The chemical problem at this site on RadB, a DNA repair and recombination protein from Archaeoglobus fulgidus, was a mixed surface: a strand bearing aromatic side chains, flanked by helices rich in charges of both signs.

Target sequence: MQRMLIPTGSKCIDSLLGGGVETGTVTQIYGHGGTGKTTLCLMLAKNAAEQFKVAYIDTEGLSGERVRQIFGDERLFSNVFVYEVYRFRQQGVAIQEAEKLCRSEKVKLVIVDCFTSLYRSELEDDRKQIKIKRELTSQLTFLLGMARKYDVAVVITNQMFTDVGSGVDRPLGGPSLEHLSKVIIALERSNELRKATLIKHRWMKEGKSCFYRITDRGIEP

Starting minibinder, 63 residues: MTRAERRRAERAIRRAARRFARRQGHRDFRVSVWYDEPLGLWEVTIRLPFDVRLRPFYYRPPR

Predicted complex (target, then binder):
Amino acid sequence: MQRMLIPTGSKCIDSLLGGGVETGTVTQIYGHGGTGKTTLCLMLAKNAAEQFKVAYIDTEGLSGERVRQIFGDERLFSNVFVYEVYRFRQQGVAIQEAEKLCRSEKVKLVIVDCFTSLYRSELEDDRKQIKIKRELTSQLTFLLGMARKYDVAVVITNQMFTDVGSGVDRPLGGPSLEHLSKVIIALERSNELRKATLIKHRWMKEGKSCFYRITDRGIEP
Amino acid sequence: MTRAERRRAERAIRRAARRFARRQGHRDFRVSVWYDEPLGLWEVTIRLPFDVRLRPFYYRPPR
């Protein structure tokens, strides 16, 4: 089965992915702050905007300065529909709205950056943990269905936490998010550089890595 | 841009934003328009129910 690939704009990461982010499924990018998740999302959005519309669900508060650095003063950002959300419930509404754009516009890329930050805020209330986790899983299930139905690429970013008992860093959301994400890339710091590792893919060799830097122009070797 | 050109551009962008929102099936929404000087783009905020903010951008006014 062949699907469309949307290059991220990073040669090393595109090589890990077999050419780019795949339409028809969900790609998860996880890592700690400072590893370039948002930068990679903006680069990907820029590349997609050459030919298609992009829906970008923003929980992070995109910096106009960073957008300008990645897109330049170029008109391509006019092909990006930004949904600005501040609460986890609003994220669910924005995902539903993005599906409407998949139907009515030439949207081929949906980004949720960050998929788990508002979820994490809700976890501070222990009484809601099961309900909020169920909603998070429901949102990702919906995103995967949307990706398949409209043949669009869905990208989510995910935060990490340190498991107090083991001391191991893990992405939020546990096995259900891992299962529903058919492609997974981990971003991490490695000395003076950053390292991208392919964690999960259906036909590319898992465990391969590449190194990159974060600059004003984006992700570079 | 002159004041007249700016007002003309704002009206065109507002009309386009309203058409877009209606095309998506929305009837109860509010539109704000302003020029984002650093990006060189017109920014629109369409306020939807539950305070979801949709922000399309335009690099020049539609006709």

All structures and outcomes here were computed, with designs judged at the modelled interface, and none was measured. Each step mutated the parent, meaning the best design so far. Residues belong to the binder unless marked as the target's.

Predicted binding strength for the first variant, L39F/P49R, was far lower than for the starting design. Loop residue L39 had rested against target V67, R68 and F77, while P49 in strand 2 had no lasting contact. The variant could not be placed reliably, so its contacts explained nothing.

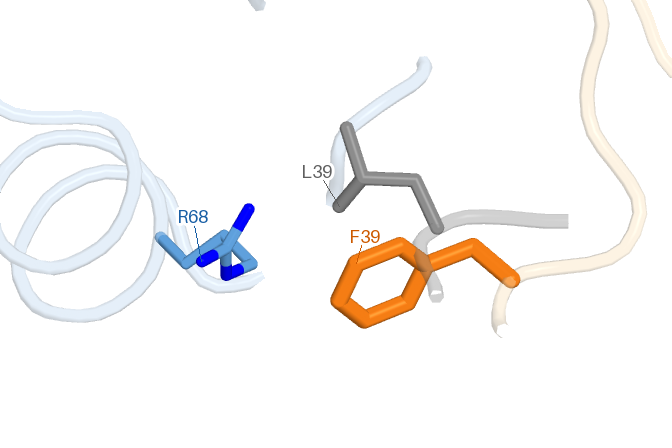
L39F near target R68, with the old binder laid onto the new pose, the old side chain gray, the new orange and the target blue. Throughout, dashed lines are the polar contacts of just the one model drawn; the text follows the consensus of the predictions, so the two can differ.

Carrying L39F/L41I/F50E, the binder was expected to attach less firmly. E50 formed a salt bridge with target R89, but F39 only grazed target E74, and position 41 in strand 2 shifted from target F77 to E74. Uncovering that aromatic ring may have outweighed the new charge pair.

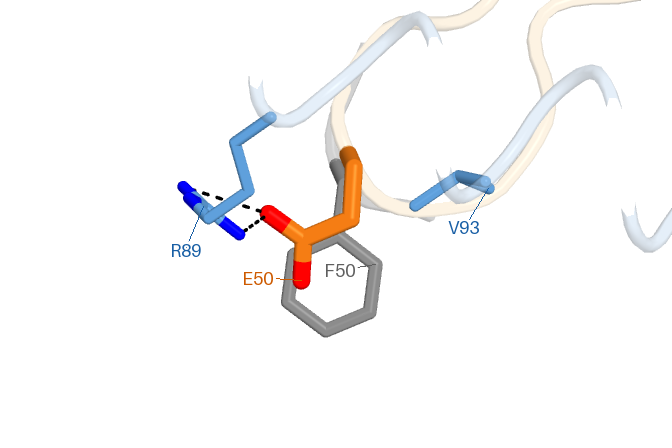
F50E with target R89 and V93.

Grafting P38A/Y59P onto the parent loosened its modelled grip. Position 38 stayed at the interface's fringe, whereas proline gave up Y59's contact with target R75. The salt bridge from R23 to target E105 also disappeared. Both mutations altered loop flexibility, which perhaps disturbed the fit.

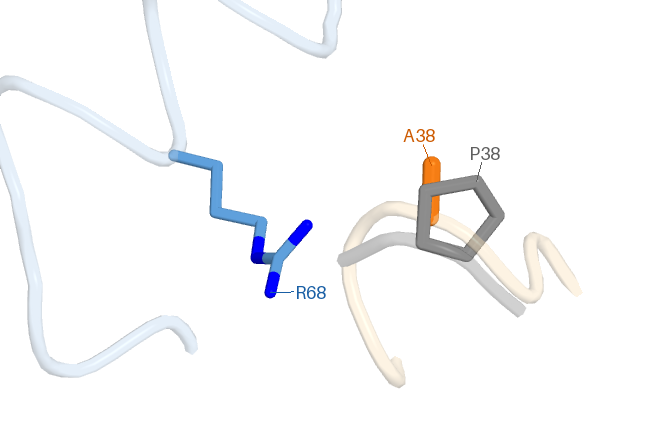
P38A beside target R68.

With R55H/Y59H swapped in, the design ended up a far stronger predicted binder and became the parent. In strand 3, H55 kept the backbone hydrogen bond to target V82, added packing against it, and replaced arginine's salt bridge to target E84 with a hydrogen bond. H59 lay against target R75, as tyrosine had. The compact ring at 55 plausibly suited the strand pairing, although neither mutation was tested alone.

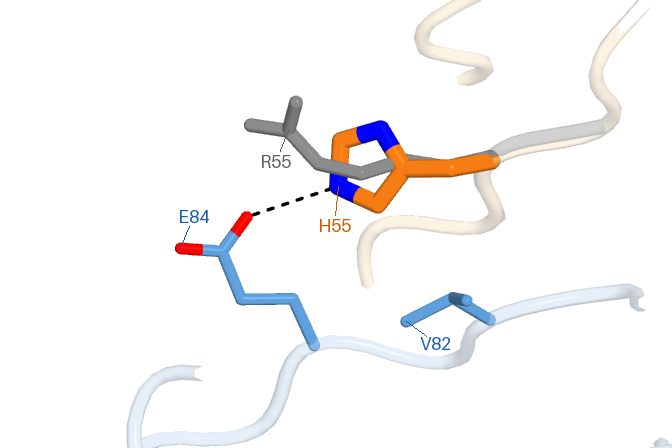
R55H with target V82 and E84.

I read Q24L/H55R as a large loss for predicted binding. In helix 1, L24 gained contact with target K100 but forfeited glutamine's hydrogen bond to target S104. R55 recovered the salt bridge to target E84 and stopped packing against target V82. This fitted a preference for histidine, though position 24 could also have contributed.

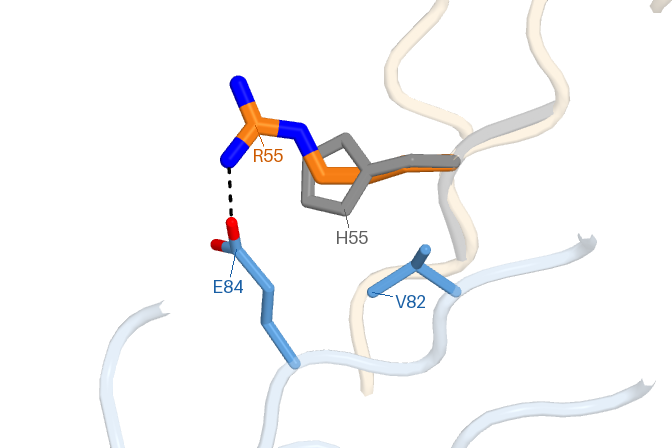
H55R with target V82 and E84.

Computed binding for L41R/D51T/F57Y fell far below the parent's. R41 paired with target E74 at the cost of leucine's contact with target F77, and T51 hydrogen-bonded to target Q90. Y57 lost touch with target V82, and helix 1 with target E105. The added polar bonds apparently could not compensate.

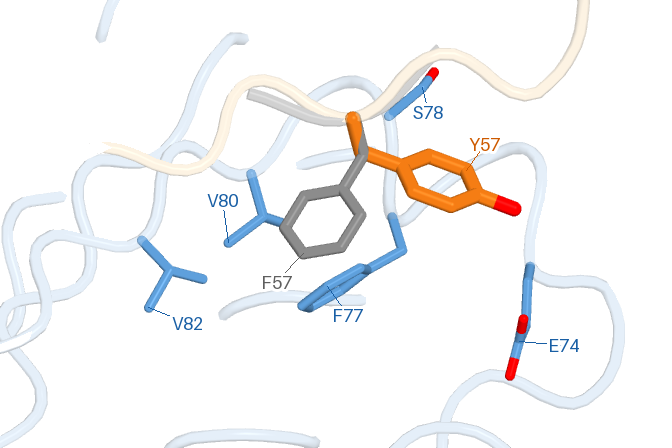
F57Y among target E74, F77, S78, V80 and V82.

Bearing F20W/H26N, the binder was predicted to hold far less firmly. F20 in helix 1 had nestled against target F81, L101 and E105, and loop residue H26 had hydrogen-bonded to target E97. Tryptophan may have been too bulky, but without a trustworthy pose that remained a guess.

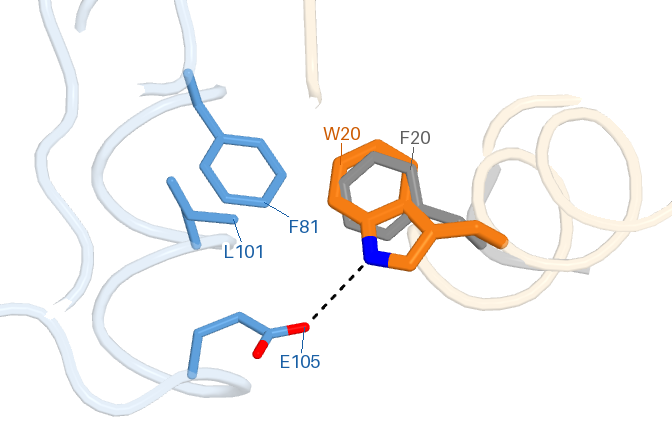
F20W near target F81, L101 and E105, with the old binder laid onto the new pose.

Adding L39F/E43I to the parent improved its computed grip, and both mutations were carried forward. In that parent, L39 had reached only target V67 and R68, and the larger ring extended to target F77. Position 43 made no stable contact before or after. Aromatic packing was a plausible reason, but F39 had also appeared in two weaker variants, so any benefit seemed to depend on context.

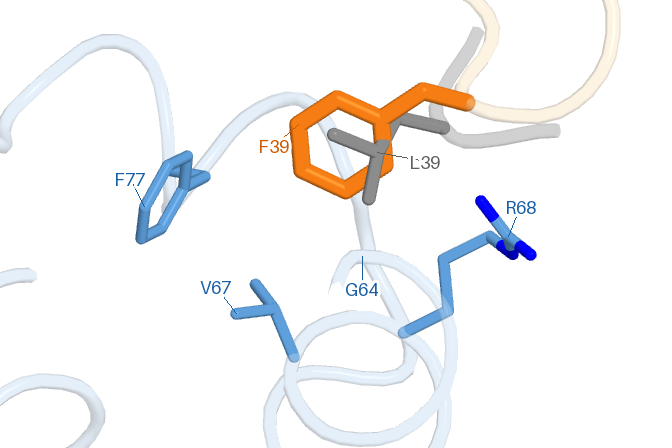
L39F among target G64, V67, R68 and F77.

Swapping in F39R/I at 57, that is F39R/F57I, left a far weaker binder in the model. R39 bridged to target E74, but abandoned the nonpolar patch and brought a positive charge close to target R68. I57 held target F77 but no longer reached V82. Repulsion and poorer packing probably both mattered.

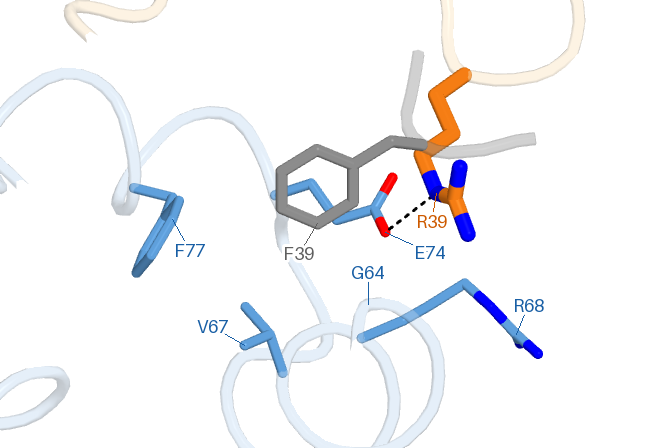
F39R among target G64, V67, R68, E74 and F77.

To my eye, L48K/H59W was a heavy loss for modelled binding. L48 in strand 2 had leaned on target E97, and H59 on target R75. No dependable pose emerged, leaving it unclear whether the added charge or the larger ring was responsible.

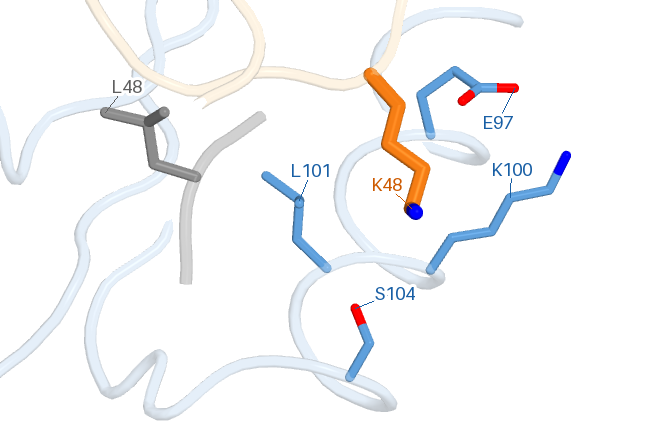
L48K near target E97, K100, L101 and S104, with the old binder laid onto the new pose.

Predicted affinity for L54Y/F57M seemed far lower than for the parent. L54 had spanned target F81 and Y83, but tyrosine touched only the latter. P56 also lost target F81, and F20 lost target L101. Since M57 preserved phenylalanine's contacts, disruption around target F81 looked the likelier cause.

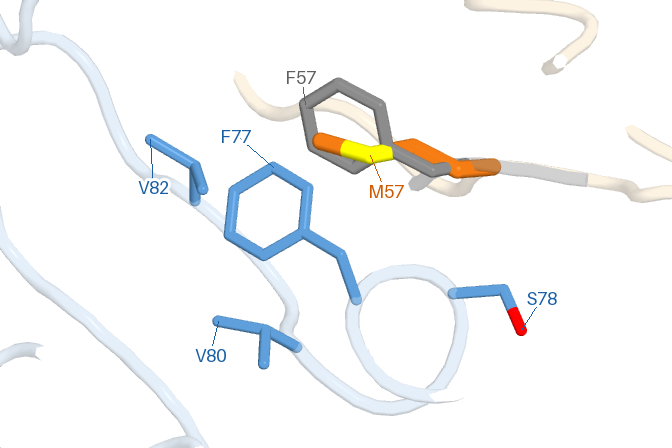
F57M with target F77, S78, V80 and V82.

Carrying R23G/F50E/P56M, the binder was expected to attach more firmly, and it became the parent. G23 surrendered the salt bridge to target E105, while E50 made one with target R89 and kept the backbone hydrogen bond to target Q90. M56 took over proline's contact with target F81. The new charge pair may have helped, but this step did not isolate it, and it had not rescued L39F/L41I/F50E.

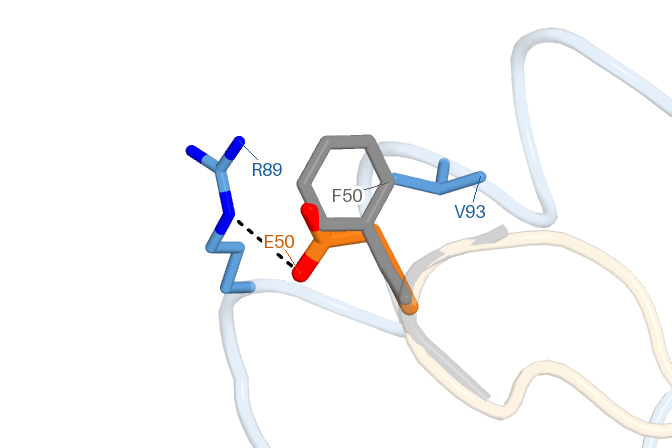
F50E alongside target R89 and V93.

Grafting on V52Y/F57H weakened the predicted hold. Y52 added target Y83 and V85 to valine's contacts, and H57 gained a hydrogen bond to the backbone of target V80. However, E50 lost its bridge to target R89, and L48 left target E97. The bulkier tyrosine may have displaced its neighbors, or histidine may have been too polar for its surroundings.

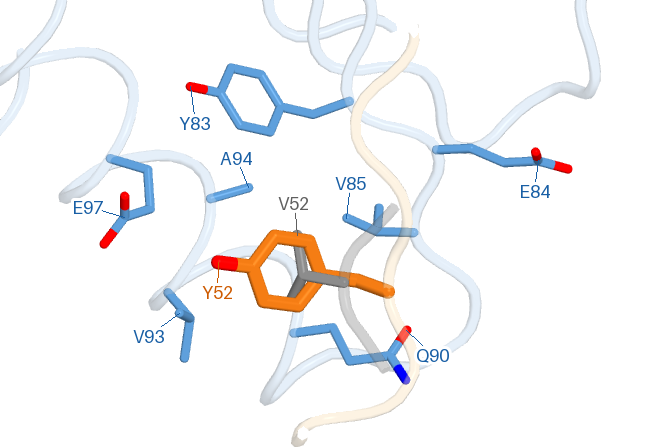
V52Y among target Y83, E84, V85, Q90, V93, A94 and E97.

With R19A/P49R swapped in, computed binding ended up about level with the parent, which was retained. Position 19 had no steady partner either way. Unlike proline, R49 engaged target V93 and Q96 and formed a salt bridge with target E97, but the nearby positive charge of target K100 possibly offset these gains.

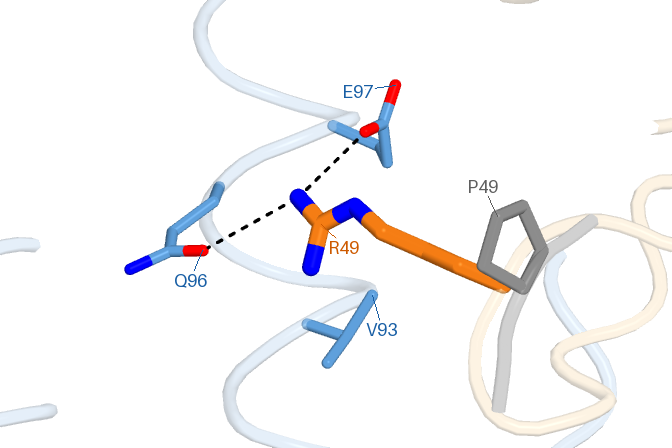
P49R with target V93, Q96 and E97.

The best design overall carried R23G/L39F/E43I/F50E/R55H/P56M/Y59H and was predicted to bind far better than the start.

Final sequence: MTRAERRRAERAIRRAARRFARGQGHRDFRVSVWYDEPFGLWIVTIRLPEDVRLHMFYHRPPR

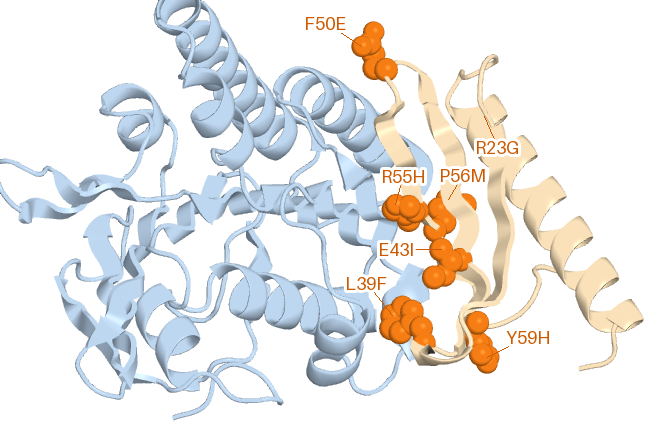
The final complex, with the target pale blue, the binder pale orange and side chains that differ from the start as orange spheres.

The predictions favored a binder strand paired through the backbones of R53 and H55 with target E84 and V82, preferably with histidine at 55. Around it, they favored nonpolar side chains: F20, L54 and M56 on target F81, F39 and F57 on target F77, and a compact V52 by target V93. Polar partners completed the interface, with Q24, H26 and E50 meeting target S104, E97 and R89, respectively.

Because mutations always came in groups, the cautions were inferences. The predictions disfavored variants with arginine at 39 or 41, lysine at 48, larger aromatics at 20, 52 or 54, or any tested replacement for F57. Above all, they argued against trading the packing on target F77 for an extra salt bridge.